The binder covers a mostly nonpolar surface on a glutaredoxin domain-containing protein from Spirochaetota, where several loops meet a helix and a strand. Leucine, isoleucine and phenylalanine side chains make up much of this patch.

Target sequence: MNLENLSIKEKEGLRKDHEIMVYALSTCIFCKKALAFLDANHFTYKYLFIDLIPFESKNAIKKELSERFKENVIFPFMVIDARKHLIGFIESEWKMALGA

The binder is a nanobody (VHH) with this starting sequence: EVQLVESGGGVVQPGRSLRLSCAASGFFDEDEAMHWVRQAPGKGLEWIGNISSSGTTEYNPSLKSLVTISRDDSTNTLYLQMNSLRAEDTAIYYCARGPYSNGSYERILVFIQYWGKGTLVTVSS

Predicted complex (target, then binder):
């Protein structure tokens, strides 16, 4: 999969203790809540609205996430430090995973 | 690409009935359900209910006597019938699509992937 051609967005905050990547849907209410949570807790993170990129790239990303993590791809999909993942925004779980 | 477009909202008098529609397009997965969700001003999201691809419905127990969800497979349209409307039914009503779940309806909301923009229903004299 070629990520160099995608519009990955970056948000800088004071907390840089984790490498955070969030895959999301732009129309998804809980994806918006997840990004707002990260903003409110001052995390640095990257994110991608997978519904706003070409169909082929969207499908390639979903396939790679599913195979890599052995998981149904449900957004928001957060990858922490390139090795841990969470699906869906449940605030208490995201707080625990990120030390928030 | 999945698209969901709600219609039928507007200003309605208390005590009246209203039917909302949702035109759905894009791929259909048999293990996904169609949902209605609402949000009153200043309040959180409230799950109303869903309907499976086979036509089986499930409702929020607090709203079960007030609403009926149905679908028309020939037009790929989802409906929400609301009866005896009151001021507290004023809300933005969303059509949504997500995984079918046997868990609590709070968990259902978290996993909903596709949302319409919503249609506003105002119950006012």
């Amino acid at each position: 999969m070629n990520l160099e051609n995608l519009s990955i967005k970056e948000k800088e905050g004071l907390r840089k203790d984790h490498e955070i990547m969030v895959y999301a849907l732009s129309t998804c209410i809980f994806c918006k809540k997840a990004l707002a949570f990260l903003d409110a807790n001052h995390f640095t993170y990257k994110y991608l609205f997978i519904d706003l990129i070409p169909f082929e790239s969207k499908n390639a990303i979903k396939k790679e996430l599913s195979e890599r993590f052995k998981e149904n791809v449900i957004f928001p999909f957060m990858v922490i430090d390139a090795r841990k993942h969470l699906i869906g925004f449940i605030e208490s779980e995201w707080k625990m995973a990120l030390g928030a | 690409e999945v698209q969901l477009v709600e219609s039928g909202g507007g200003v309605v008098q208390p005590g009246r009935s209203l039917r909302l529609s949702c035109a759905a397009s894009g791929f259909f997965d048999e293990d996904e359900a169609m949902h209605w969700v609402r949000q009153a001003p200043g309040k959180g999201l409230e799950w109303i209910g869903n309907i499976s691809s086979s036509g089986t419905t499930e409702y929020n127990p607090s709203l079960k006597s007030l609403v009926t969800i149905s679908r028309d497979d020939s037009t790929n349209t989802l409906y929400l019938q609301m009866n005896s409307l009151r001021a507290e039914d004023t809300a933005i009503y969303y059509c949504a699509r997500g995984p079918y779940s046997n868990g609590s309806y709070e968990r259902i909301l978290v996993f909903i992937q596709y949302w319409g923009k919503g249609t506003l229903v105002t119950v006012s004299s």

Numbering runs sequentially along each chain and follows no antibody scheme. The starting binder meets the target through CDR3 residues L109, V110, F111, Q113 and Y114, and framework residues L45, Y94 and W115. Nothing here has been assayed: structures and outcomes alike are computed. Each candidate is made from the best design so far, called the parent, and compared with it.

## Candidate 1: V110L

If I had to sum up the prediction for V110L in CDR3, it'd be much worse. The parent's valine sits against target F30, G88 and I90, whereas the leucine variant cannot be placed reliably. Leucine is also nonpolar but branches farther from the backbone, so shape may be the problem.

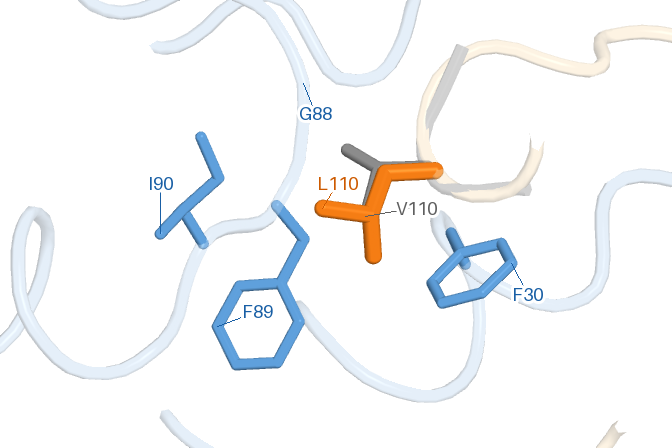
V110L with the old side chain in gray, the new one in orange, and target F30, G88, F89 and I90 in blue. These views use one predicted model apiece and draw its polar contacts as dashes; the description keeps to bonds found in a majority of the models.

## Candidate 2: Y114H

Taken alone, the Y114H variant is predicted to bind about as tightly as the parent. This CDR3 tyrosine rests on target L25, which the smaller histidine only grazes. A lighter touch from a ring seems tolerable, but the swap is not kept.

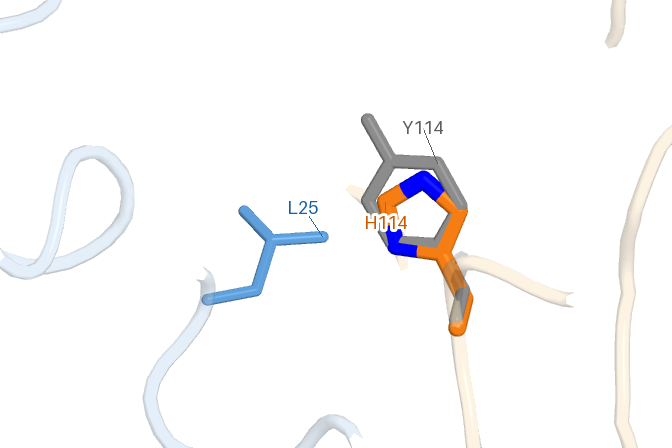
Y114H beside target L25.

## Candidate 3: V110K

The binder bearing V110K is expected to stick to the target far worse than the parent. No dependable binding arrangement emerges. Lysine would bring a long, charged chain to where valine meets target F30, G88 and I90, which probably offer the charge little compensation.

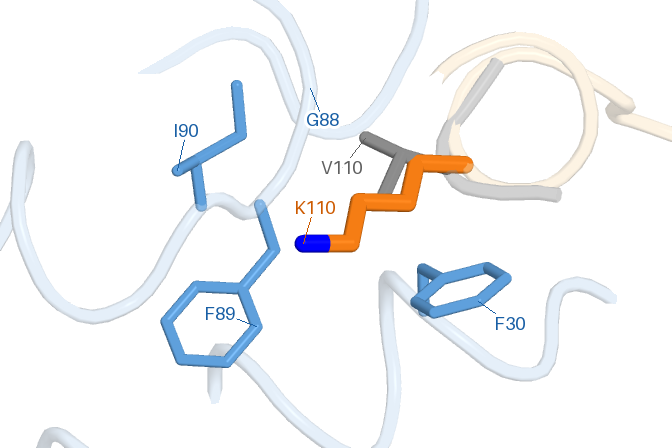
V110K with target F30, G88, F89 and I90.

## Candidate 4: V110I

If the binder takes on V110I, its predicted engagement with the target is preserved. Isoleucine retains valine's contacts with target F30, G88 and I90. Both residues branch at the beta carbon, which may explain the contrast with leucine. The parent keeps valine.

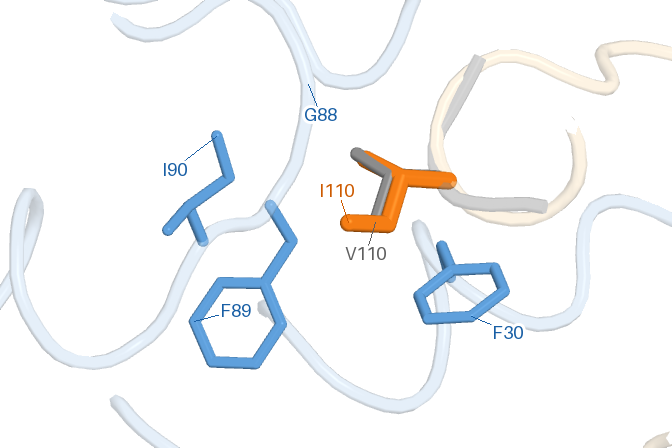
V110I with target F30, G88, F89 and I90.

## Candidate 5: V110Q and Q113D

In short, the computed verdict on V110Q with Q113D is much worse. In the parent, V110 covers target F30, G88 and I90, while CDR3 residue Q113 lies against target L25, I74 and F75 and hydrogen-bonds to the F75 backbone. The candidate's placement is uncertain, and either swap could be responsible.

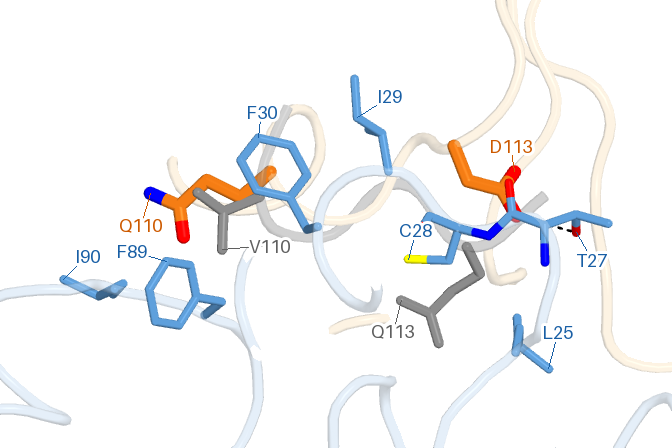
V110Q and Q113D among target L25, T27, C28, I29, F30, F89 and I90.

## Candidate 6: L109F and F111S

Taken together, the CDR3 swaps L109F and F111S are predicted to loosen binding relative to the parent. Binder L109 normally meets target F30, and binder F111 meets target I74; the new contacts cannot be assigned with confidence. Crowding by phenylalanine and loss of nonpolar surface with serine are both plausible.

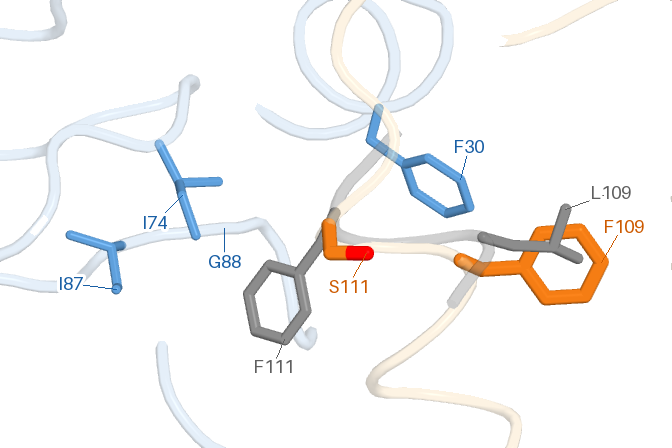
L109F and F111S with target F30, I74, I87 and G88.

## Candidate 7: F111L and Y114M

The binder bearing F111L and Y114M is modelled as holding the target far less well than the parent. The rings that lie on target I74 and L25 both disappear, and no clear pose remains. Hydrophobicity alone appears insufficient at one or both positions.

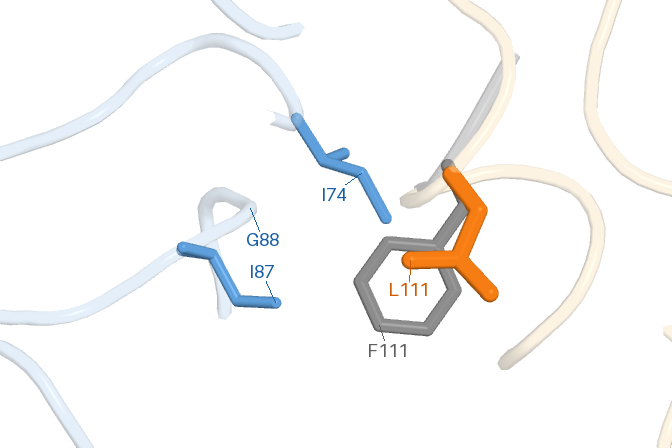
F111L near target I74, I87 and G88.

## Candidate 8: Y114T

If the binder takes on Y114T, its engagement is expected to be severely impaired. The variant finds no convincing position on the target. Since histidine is tolerated here, threonine may be too short, or lack the flat face needed to cover target L25 as tyrosine does.

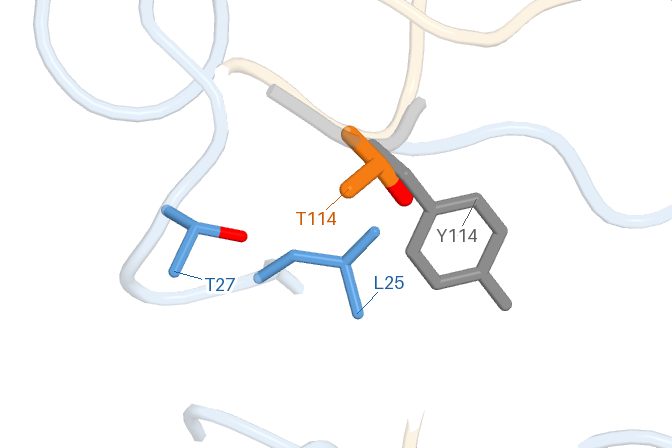
Y114T beside target L25 and T27.

## Candidate 9: F28L

If I had to sum up the forecast for binder swap F28L in a word, it'd be better. Neither residue at this CDR1 position touches the target consistently, so the contacts do not explain the gain. F28L is carried forward.

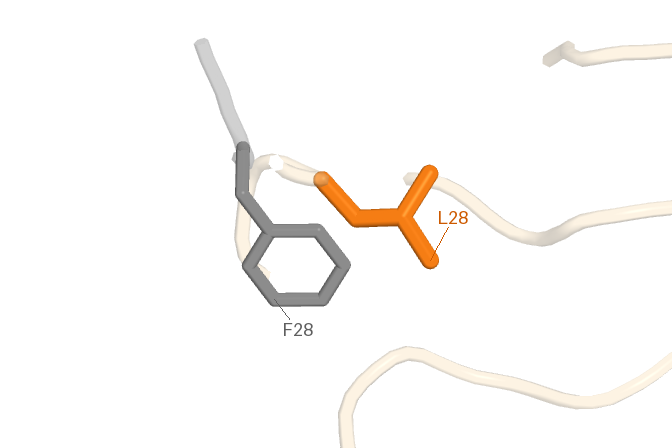
Binder swap F28L, with no target residue close enough to draw.

## Candidate 10: F111Y

Taken alone, the F111Y variant is computed to bind about as tightly as its parent. In this parent F111 meets target I74 and G88, and tyrosine does the same. The shared ring probably does the work, with little help from the hydroxyl. F111 stays.

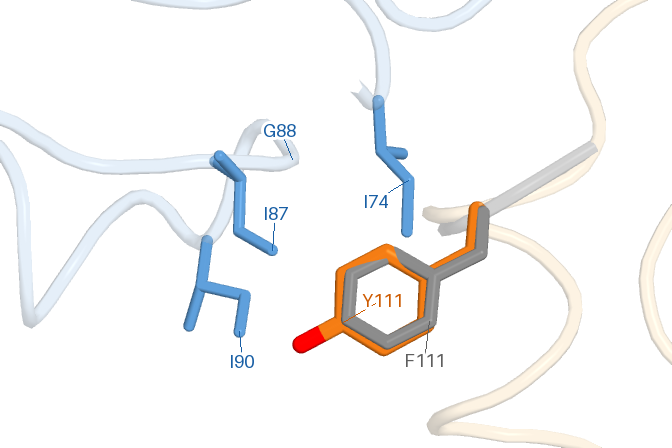
F111Y with target I74, I87, G88 and I90.

## Candidate 11: L109F and I112H

The binder bearing L109F and I112H, both in CDR3, is predicted to stick much worse than the parent. Beforehand, L109 leans on target F30 and I112 just brushes target C28; afterwards, the pose is unreliable. Suspicion again falls on L109F, but neither pair isolates it.

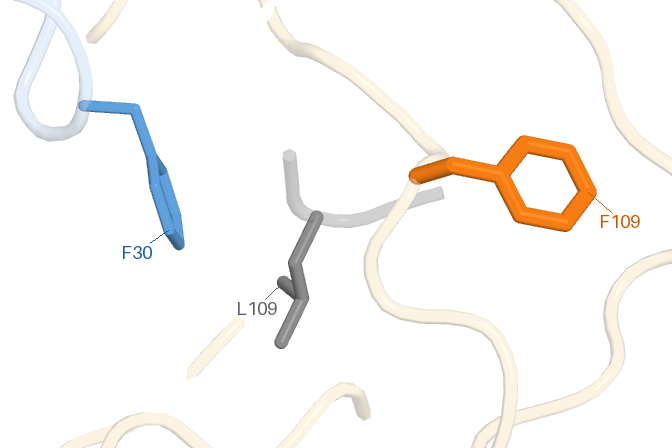
L109F beside target F30, with the variant laid onto the parent's pose.

## Candidate 12: Q113D

With Q113D, the binder's modelled engagement is greatly impaired. No trustworthy arrangement replaces glutamine's fit against target L25, I74 and F75. Aspartate is shorter, charged and lacks an amide donor, so it probably cannot reproduce the hydrogen bond to the target's F75 backbone.

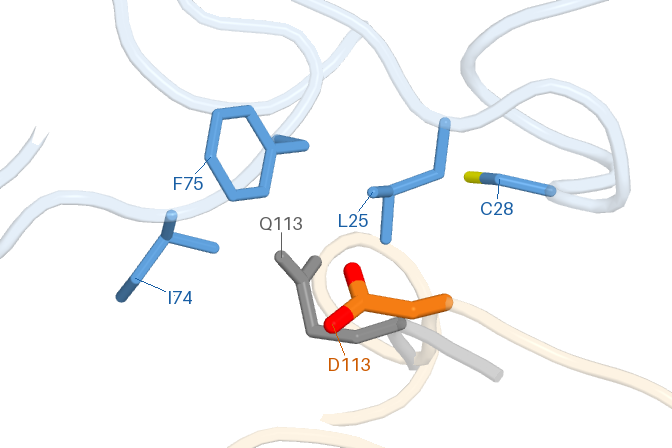
Q113D with target L25, C28, I74 and F75.

## Candidate 13: A33Y and Y114H

In a word, the prediction for A33Y with Y114H is better. Binder position 33, in CDR1, makes no lasting target contact before or after. H114 trades tyrosine's firm contact with target L25 for light touches on target L25 and T27, which hardly explains the gain. Y114H alone is neutral on an earlier parent, hinting at a role for A33Y or the combination. Both swaps are carried forward.

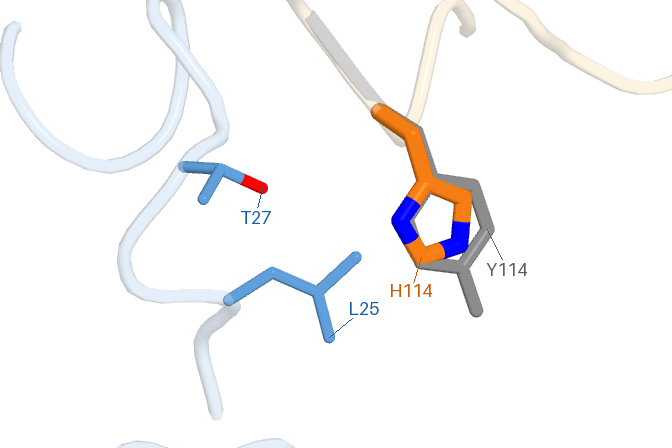
Y114H beside target L25 and T27.

## Candidate 14: V110K

Taken alone on the updated parent, V110K is predicted to make binding less tight. This time the lysine can be placed: it keeps valine's contact with target F30 but loses target G88 and I90. That supports the idea that a compact nonpolar side chain fits this spot better.

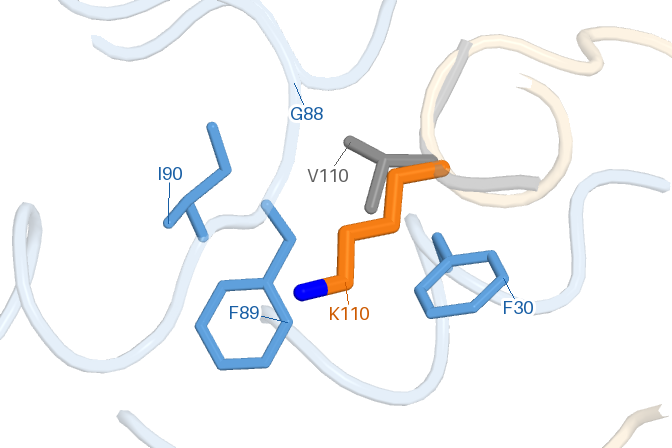
V110K with target F30, G88, F89 and I90.

## Candidate 15: L109D

The binder bearing L109D is expected to hold on far worse than the parent. Leucine lies against the ring of target F30, while the aspartate variant has no well-defined placement. A carboxylate is presumably a poor partner for that nonpolar surface.

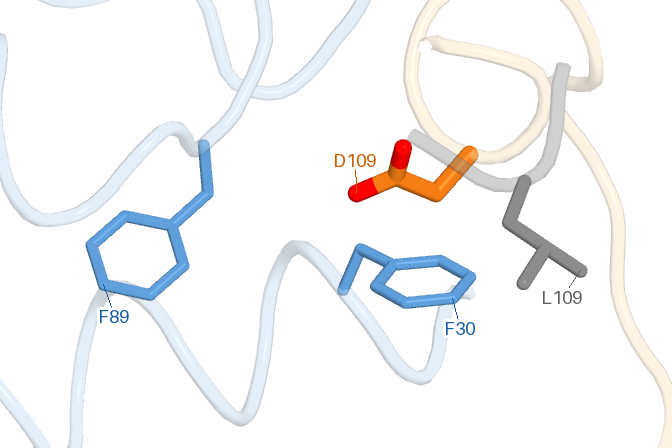
L109D near target F30 and F89.

## Candidate 16: Q113S

If the binder takes on Q113S, its predicted engagement drops sharply. The complex becomes too uncertain to read. Serine can form hydrogen bonds, but is probably too short to reach the target's F75 backbone or fill glutamine's place beside target L25 and I74. Lost reach could account for both serine and aspartate.

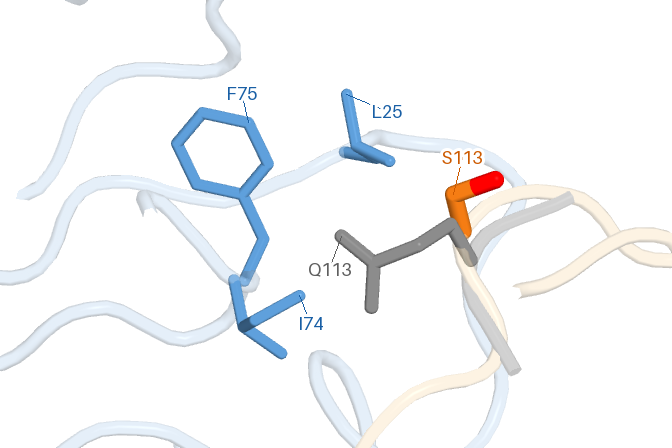
Q113S with target L25, I74 and F75, the variant laid onto the parent's pose.

## Candidate 17: L28I and V110R

My one-word summary of the computed result for L28I with V110R is worse. Binder position 28 remains without steady target contact. Arginine keeps valine's contacts with target F30 and I90 but loses target G88. It is the likelier culprit given the lysine results, though the swaps are not separated.

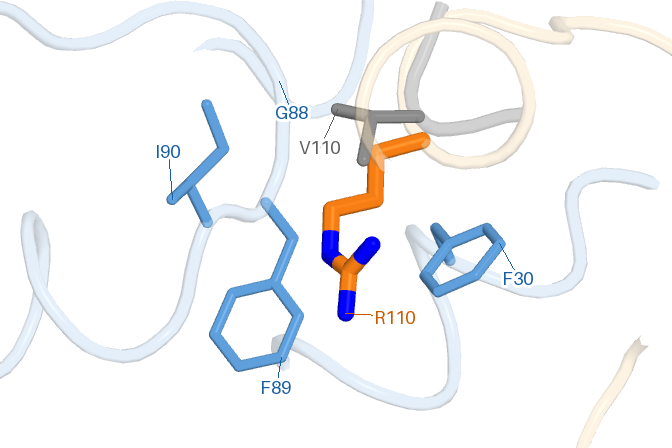
V110R with target F30, G88, F89 and I90.

## Candidate 18: Y105P

Taken alone, the Y105P variant is predicted to bind more tightly than the parent. This CDR3 position has no persistent target contact with either residue, so the interface offers no direct explanation. Proline restricts the backbone and might steady the loop ahead of its contact residues. Y105P is carried forward.

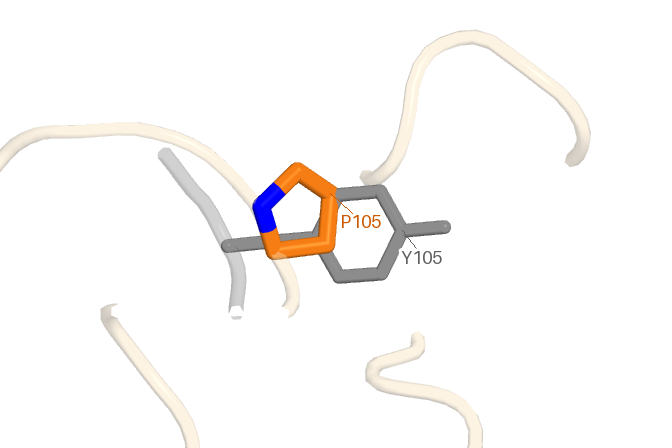
Y105P, with no target residue close enough to draw.

## Candidate 19: V110Y and H114Y

The binder bearing V110Y and H114Y is expected to stick far worse than the parent. Y110 keeps valine's contacts with target F30 and I90 but exchanges target G88 for F89. Both histidine and tyrosine at binder position 114 now rest on target L25. Their earlier equivalence makes bulk at 110 the more probable cause, without proving it.

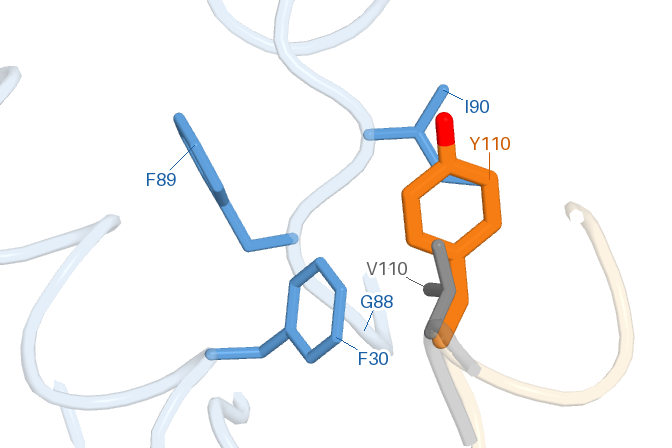
V110Y with target F30, G88, F89 and I90.

## The resulting design

The best design is candidate 18, which carries F28L, A33Y, Y105P and Y114H. It is predicted to bind far better than the start, and its interface is modelled with confidence.

Final sequence: EVQLVESGGGVVQPGRSLRLSCAASGFLDEDEYMHWVRQAPGKGLEWIGNISSSGTTEYNPSLKSLVTISRDDSTNTLYLQMNSLRAEDTAIYYCARGPYSNGSPERILVFIQHWGKGTLVTVSS

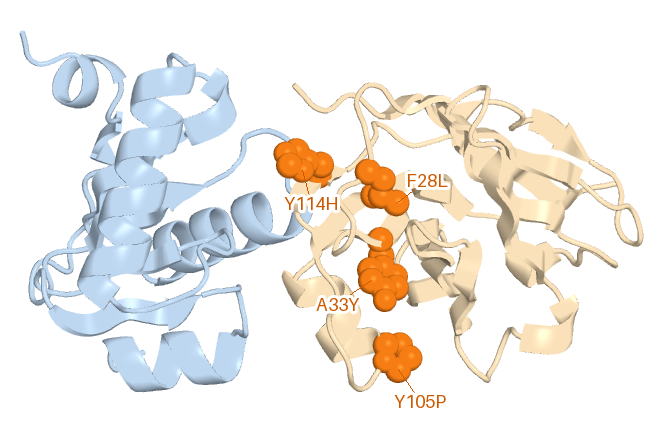
The final complex, with the target in pale blue, the binder in pale orange and side chains that differ from the start as orange spheres.

## What the target wants

The predictions favor nonpolar cover around target I29 and F30. The binder's framework supplies it through L45, Y94 and W115, none of which is varied here, and CDR3 adds L109. Aspartate at 109 is strongly disfavored, and phenylalanine is suspect, though seen only in pairs. At binder position 110, facing target F30, G88 and I90, the preference is for beta-branched valine or isoleucine. Leucine and lysine are best avoided, and the pairs containing glutamine, arginine or tyrosine also lose ground.

Around target L25, I74 and F75, the predictions favor binder Q113 with its backbone hydrogen bond, and disfavor shortening it to aspartate or serine. They also favor rings nearby: phenylalanine or tyrosine at binder position 111, and histidine or tyrosine rather than threonine at 114. Binder L28, P105 and the Y33 and H114 pair are worth retaining. Every predicted gain includes a swap at a position with no steady target contact, so the results favor preserving the contact chemistry while varying the surrounding loops.